Scientist: How does a nanobody grip a mostly helical site where acidic and basic side chains crowd around a little exposed hydrophobic surface? The target is 6,7-dimethyl-8-ribityllumazine synthase from Gammaproteobacteria.

Target sequence: MNRVQKFSVGIIRTSWYEEKIEIIVNEITKHQNLKCEIIQVPGSLELAQAGKRLLQSKKSPLDALIFCGIVVRGQTSHYELVTTETFRSIGSLALEYPEVRMINNVFCVENKRQLENRIQKNTSNNVEALISSLVNS

Starting nanobody: QVQLQESGGGLVQAGGSLRLSCAVSGIIPNDYDGYWYRQAPGKQRELVAIIFDSGNTIYADSAKGRFTISRDNTKNTVYLQMDNLKPEDTAVYYCNALLEPDKYWGQGTQVTVSS

The predicted pose of the binder on its target:
């Protein structure tokens, strides 16, 4: 009765900008009602594929997937192609597994300064919304 | 050659204050983000605070309202003012400077908070 309900969450994170990605991940994992499994991939194009592999490998269902990444214009050749395909593939996966909550927490920014105001705040808002959604379903 | 030197650690009573300093050389002021981490015995290193090259800051929940990160670009130094210290703040505190993609670490300074 007095135990915190735990939801099973997969965190699929990219590898670039490690210190900033760690802020993002810690904002999620600090919640005691989430049991998190973390999968690291090289870049944002690998996020959806890794998410699908995790969903297919689990004997027990995941309640949610959270995709975390940072893509900065000028630091990635083909920025538009990378960001468009990243969002398309995550969206396609979400439609394939409608019973799993999927949160796109990939930050696509013009410069690194835009990250400073977003990564903690936007991640916190997304996680709180996810938890509320899971509790009320 | 980049060097970071922490100072200001020591023994303090619970409720007390300390100010840590991280003197940075070999990097131009305002070219790097400054970080403070801490590591208690037997625990993983955890983020305490960040000051970006813009002057914007982020704090871990454990530090909010008690700790203040700041920088003095004329001295090329990053500070951590720690107020209302608790025994659970006891750790080695590490300064980190991030000039992407490179990161540089200090050797750490011990902070011990006695009850």
């Amino acid at each position: 009765m007095n135990r915190v309900q735990k939801f099973s969450v997969g965190i699929i994170r990219t590898s670039w900008y490690e210190e900033k990605i760690e802020i993002i991940v810690n904002e999620i994992t600090k919640h005691q009602n989430l049991k998190c499994e973390i999968i690291q991939v090289p870049g944002s194009l690998e996020l959806a594929q890794a998410g699908k592999r995790l969903l297919q490998s689990k004997k027990s269902p995941l309640d949610a997937l959270i995709f975390c990444g940072i893509v900065v214009r000028g630091q990635t050749s083909h920025y538009e192609l990378v960001t468009t395909e990243t969002f398309r593939s995550i969206g396609s996966l979400a439609l394939e597994y409608p019973e799993v909550r999927m949160i796109n927490n990939v930050f696509c920014v013009e410069n690194k300064r835009q990250l400073e105001n977003r990564i903690q705040k936007n991640t916190s808002n997304n996680v709180e919304a996810l938890i509320s959604s899971l509790v009320n379903s | 050659q980049v060097q970071l030197q922490e100072s200001g650690g020591g023994l303090v009573q619970a409720g007390g204050s300390l100010r840590l300093s991280c003197a940075v050389s070999g990097i131009i002021p305002n070219d790097y983000d400054g970080y403070w981490y801490r590591q208690a015995p037997g625990k993983q290193r955890e983020l305490v605070a960040i000051i970006f090259d813009s002057g914007n800051t982020i704090y871990a929940d454990s530090a909010k309202g008690r700790f203040t990160i700041s920088r003095d670009n004329t001295k090329n130094t990053v500070y951590l003012q720690m107020d209302n210290l608790k025994p659970e703040d006891t750790a080695v505190y590490y300064c980190n400077a991030l000039l992407e993609p490179d990161k540089y670490w200090g050797q750490g300074t011990q902070v011990t908070v006695s009850s």

Colleague: It has to pair with those charges and cover the nonpolar surface at once. The structures and outcomes here are all computed, with no experiments behind them. Numbering is sequential along each chain, without an antibody scheme. Every substitution is in the nanobody, and each variant is compared with the baseline, the best design so far.

Scientist: Does the D53E+S54N variant outperform the starting design at binding?

Colleague: No, it is predicted to underperform badly. In CDR2, D53 sits near the like-charged target E116, while S54 hydrogen-bonds to E116 and rests against target R113. The longer pair gives no reliable pose, and neither substitution can be blamed alone.

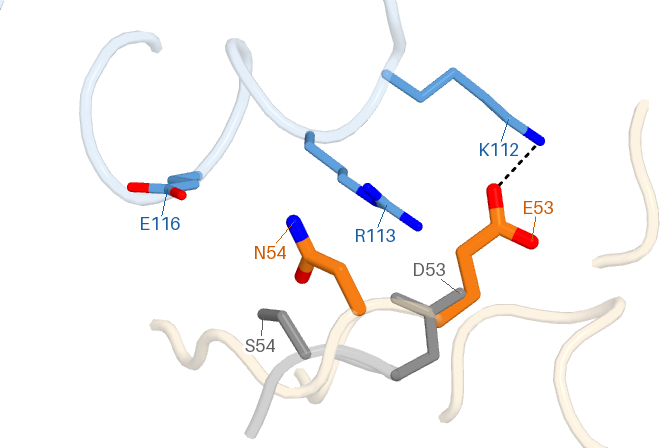
D53E+S54N near target K112, R113 and E116, with old side chains gray, new ones orange and target residues blue. Each close-up shows one of several predicted models, with close polar atoms joined by dashes; a bond that most other predictions lack is treated as absent in the text.

Scientist: Tell me if D33Y compromises binding.

Colleague: Yes, predicted binding is severely compromised. D33 in CDR1 forms a salt bridge with target K20. Tyrosine removes the charge and adds bulk, either of which may explain why the variant finds no convincing placement.

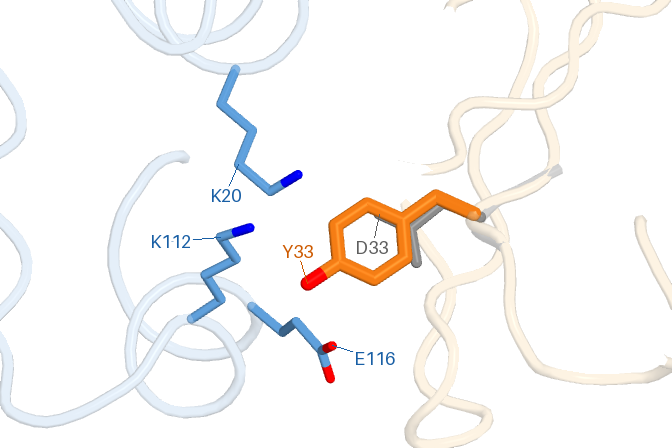
D33Y laid onto the baseline pose, near target K20, K112 and E116.

Scientist: Does F52N+Y59N strengthen binding to the target?

Colleague: No, modelled binding gets much weaker. In CDR2, F52 lies against target E116, and the backbone of Y59 hydrogen-bonds to target Q120. Asparagine could keep a backbone bond but cannot replace either ring's surface. The pose is uncertain, and the two effects are inseparable.

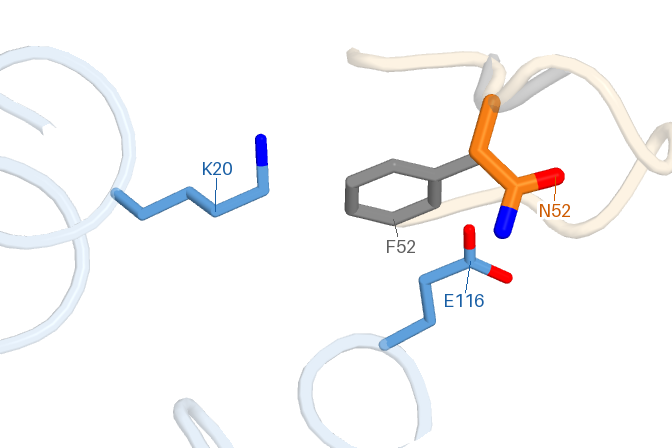
F52N laid onto the baseline pose, near target K20 and E116.

Scientist: Does D53L outperform the baseline?

Colleague: No, it is predicted to fall far short. Leucine removes the negative charge beside target E116, yet no dependable pose emerges. A hydrophobic group may suit these charged surroundings poorly.

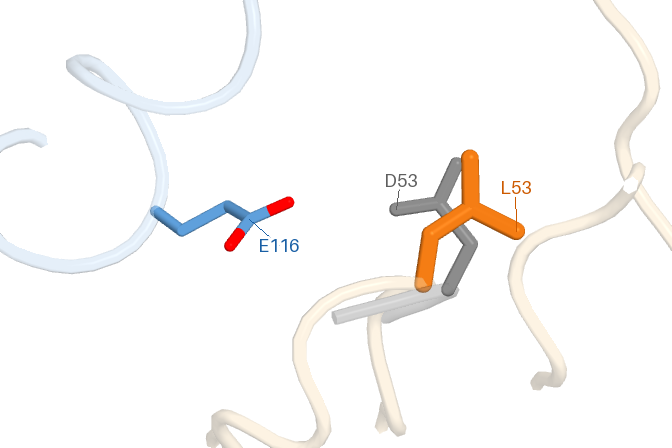
D53L beside target E116.

Scientist: Tell me if D53K compromises binding.

Colleague: Yes, expected binding suffers. Lysine could in principle turn repulsion from target E116 into attraction, but no trustworthy pose shows that pairing. The contacts don't explain this loss.

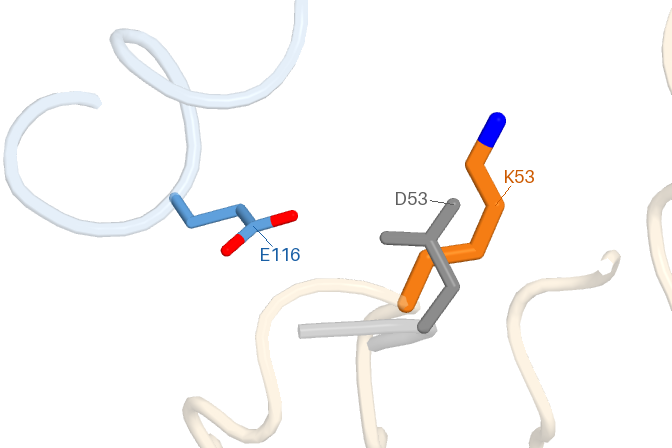
D53K laid onto the baseline pose, beside target E116.

Scientist: Does S54T strengthen binding?

Colleague: No, computed binding gets weaker. Threonine retains a hydroxyl like the one serine offers target E116, but the pose becomes uncertain. Its extra methyl may fit awkwardly beside target R113.

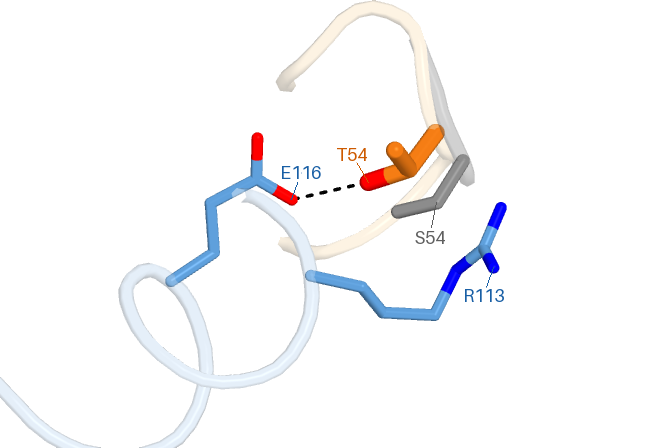
S54T near target R113 and E116.

Scientist: Does the I58V variant outperform the baseline?

Colleague: No, it underperforms by a wide margin in the prediction. I58 in CDR2 nestles against target I119 and Q120. Valine is just one carbon smaller, yet the variant has no settled placement, suggesting that isoleucine's reach matters here.

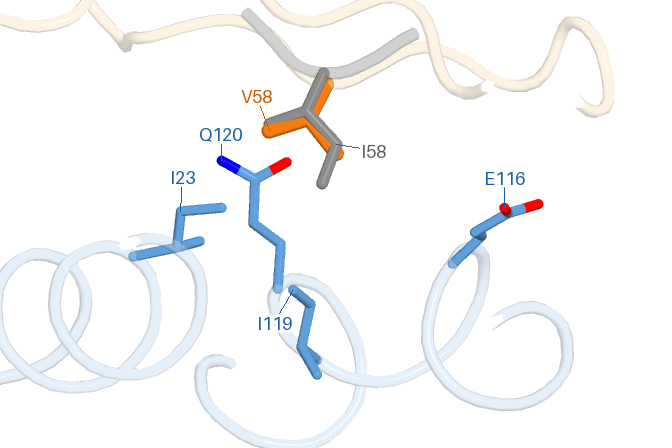
I58V among target I23, E116, I119 and Q120.

Scientist: Tell me if F52I+L98I compromises binding.

Colleague: Yes, predicted binding drops sharply. F52 contacts target E116, and L98 in CDR3 contacts target E19. Isoleucine keeps both positions hydrophobic but branches closer to the backbone, so shape may be at fault. No reliable pose results, and either change could be responsible.

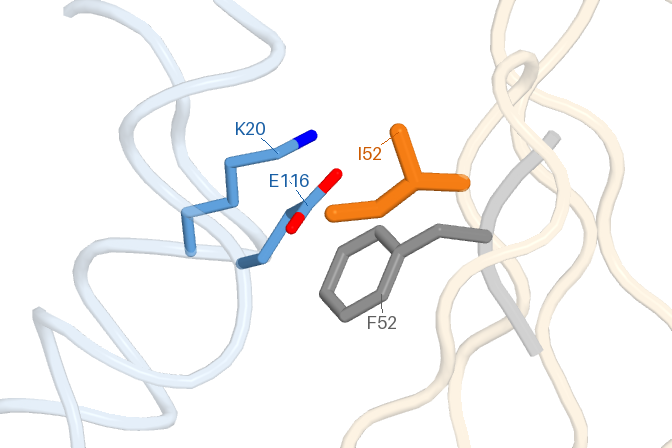
F52I near target K20 and E116.

Scientist: Does N56R strengthen binding?

Colleague: No, modelled binding gets far weaker. N56 in CDR2 hydrogen-bonds to target E116. Arginine offers a complementary charge but may be too long for that spacing, and its placement is unresolved. The starting design remains the baseline.

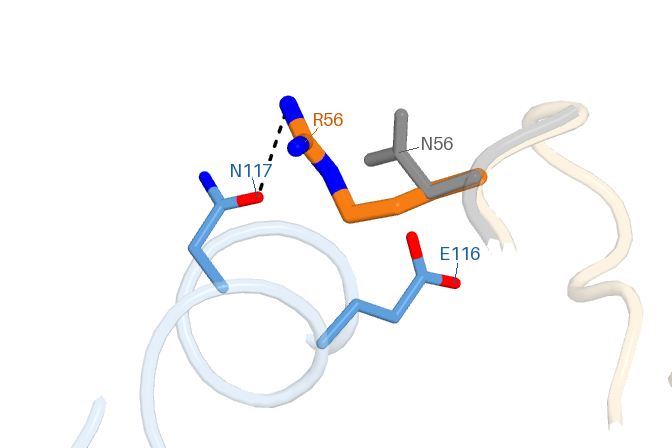
N56R near target E116 and N117.

Scientist: Does the I50V variant outperform it?

Colleague: Yes, it is predicted to outperform it greatly, and becomes the baseline. I50 in CDR2 presses against target I23, whereas valine only grazes it. However, the nanobody's L47 and I58 now reach I23, and D53 gains a salt bridge with target R113. The smaller side chain seems to let its neighbours settle closer.

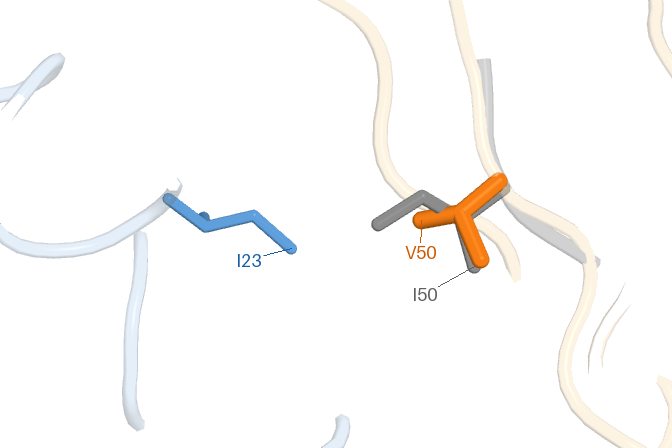
I50V beside target I23.

Scientist: Tell me if F52V compromises binding.

Colleague: Yes, computed binding is heavily compromised. Valine replaces the ring lying against target E116, and no credible pose remains. This isolates position 52 and, consistent with both earlier paired substitutions, suggests that its broad aromatic surface matters.

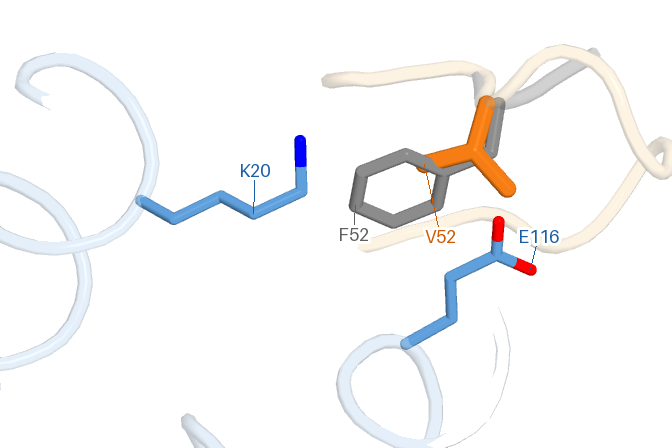
F52V laid onto the baseline pose, near target K20 and E116.

Scientist: Does D33E+D53S strengthen binding?

Colleague: Yes, it strengthens predicted binding, and both are carried forward. E33 keeps the salt bridge with target K20. S53 makes no lasting contact, giving up the bridge to target R113 but also the repulsion from target E116. Longer reach or reduced repulsion could explain the gain, which comes despite nanobody E100 now lying near the like-charged target E19.

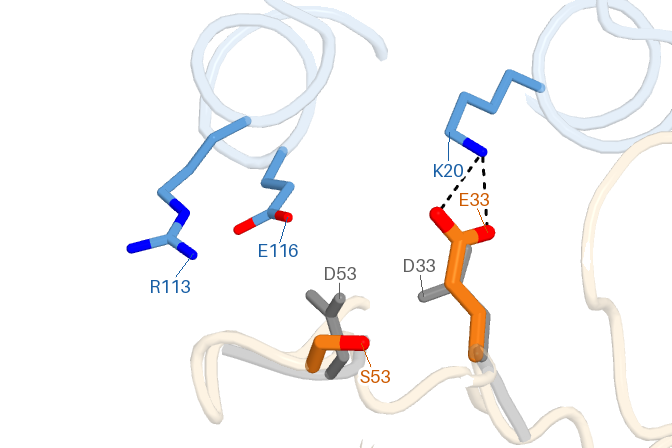
D33E+D53S near target K20, R113 and E116.

Scientist: Does S54Y outperform this baseline?

Colleague: No, it is expected to do much worse. Tyrosine leans on target R113 but loses serine's hydrogen bond to target E116. The hydrogen bonds from N56 to target E116 and from Y59 to target Q120 also disappear, as does a salt bridge from E100 to target K112. The ring probably displaces the surrounding interface.

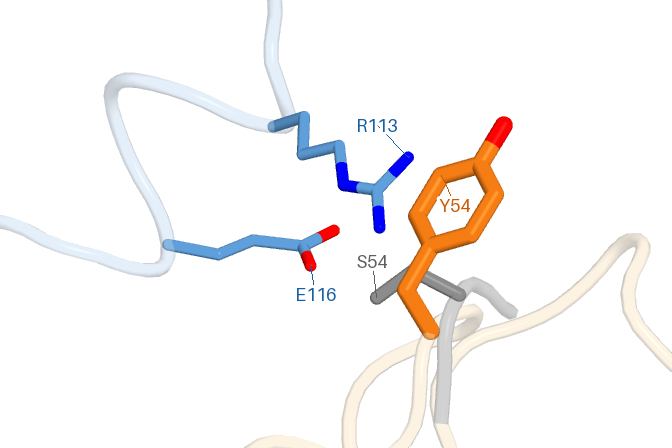
S54Y near target R113 and E116.

Scientist: Tell me if E33D+V50I compromises binding.

Colleague: Yes, modelled binding falls steeply. D33 still pairs with target K20, and I50 regains contact with target I23, but nanobody L47 loses its hold there. Relieving the repulsion between E100 and target E19 evidently doesn't compensate. This fits isoleucine acting as a wedge, though the shorter acid may contribute.

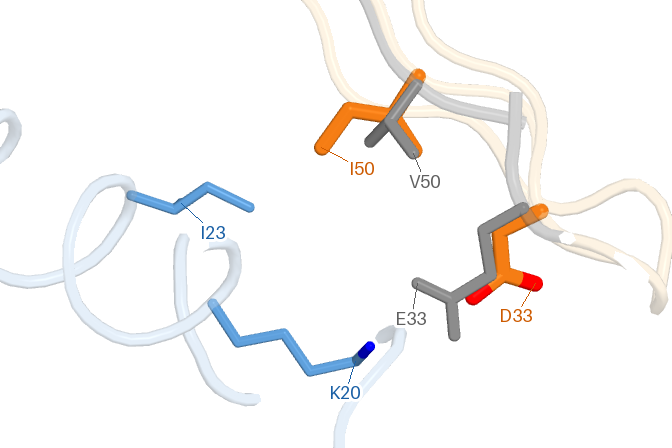
E33D+V50I near target K20 and I23.

Scientist: Does P101N+K103V strengthen binding?

Colleague: No, predicted binding gets much weaker. In CDR3, P101 has no persistent contact, while K103 forms a salt bridge with target E19. Valine cannot make that bridge, and losing proline may loosen the loop. Either could account for the unresolved pose.

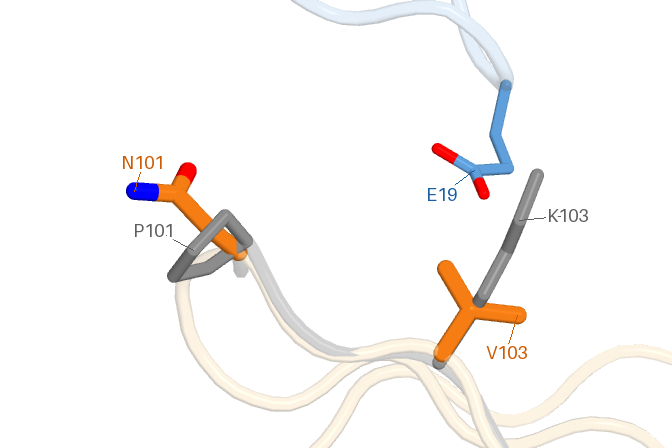
P101N+K103V laid onto the baseline pose, near target E19.

Scientist: Does the Y35W variant outperform the baseline?

Colleague: Yes, it is predicted to bind better, and is kept. Y35 in CDR1 rests against target E19, while tryptophan spans target E19, K20 and I23. Its larger ring plausibly joins the nonpolar stems of the charged residues to the hydrophobic patch.

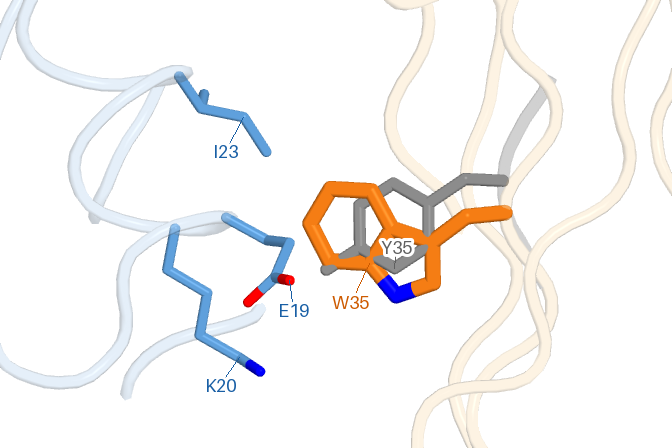
Y35W near target E19, K20 and I23.

Scientist: Tell me if K103S compromises binding.

Colleague: Yes, expected binding is badly compromised. Short, neutral serine cannot replace the salt bridge to target E19, and no dependable pose emerges. With P101 intact this time, the loss points to the lysine itself.

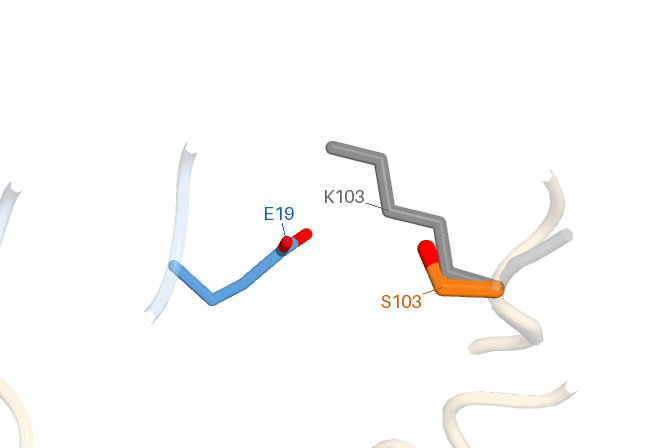
K103S laid onto the baseline pose, beside target E19.

Scientist: Does S54H strengthen binding?

Colleague: No, computed binding gets weaker. Histidine keeps the contact with target R113 but loses the hydrogen bond to target E116. Together with threonine and tyrosine, this suggests that the position suits a small, unbranched side chain bearing a hydroxyl.

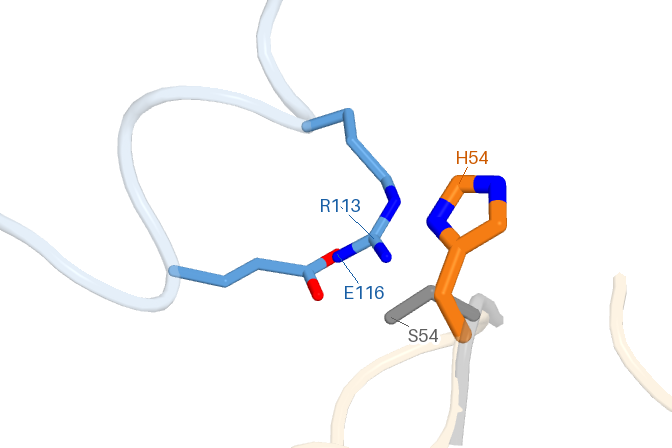
S54H near target R113 and E116.

Scientist: Which design comes out best overall?

Colleague: The one carrying D33E+Y35W+I50V+D53S. It is predicted to bind far better than the start, with a confidently modelled interface.

Final sequence: QVQLQESGGGLVQAGGSLRLSCAVSGIIPNDYEGWWYRQAPGKQRELVAVIFSSGNTIYADSAKGRFTISRDNTKNTVYLQMDNLKPEDTAVYYCNALLEPDKYWGQGTQVTVSS

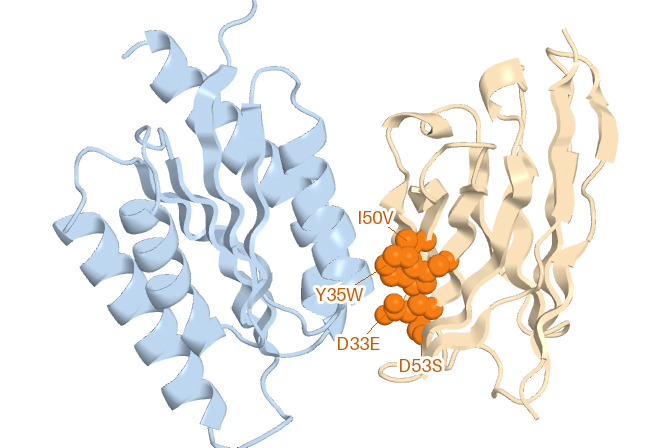
The whole final complex, with the target pale blue, the nanobody pale orange and side chains that differ from the start as orange spheres.

Scientist: So what does this target want from a binder?

Colleague: The predictions favor a fitted hydrophobic cluster around target I23: broad W35, framework L47, and I58, which also reaches target I119, with a small V50 apparently leaving them room. At target E116 they favor the aromatic F52 and compact hydrogen-bonding partners, S54 and N56, while the backbone of Y59 holds target Q120.

Complementary charges surround these contacts. E33 pairs with target K20, E100 with target K20 and K112, D61 with target K30, and K103 with target E19, against which L98 also rests. Neutral serine at nanobody position 53 is favored in combination with E33.

The predictions argue against removing the charges at nanobody positions 33 and 103, shrinking F52 or I58, enlarging S54, or putting leucine at 53. They also argue against adding a long basic side chain at 53 or 56 merely because an acid is nearby, since a matching charge seems useful only where the side chain also fits.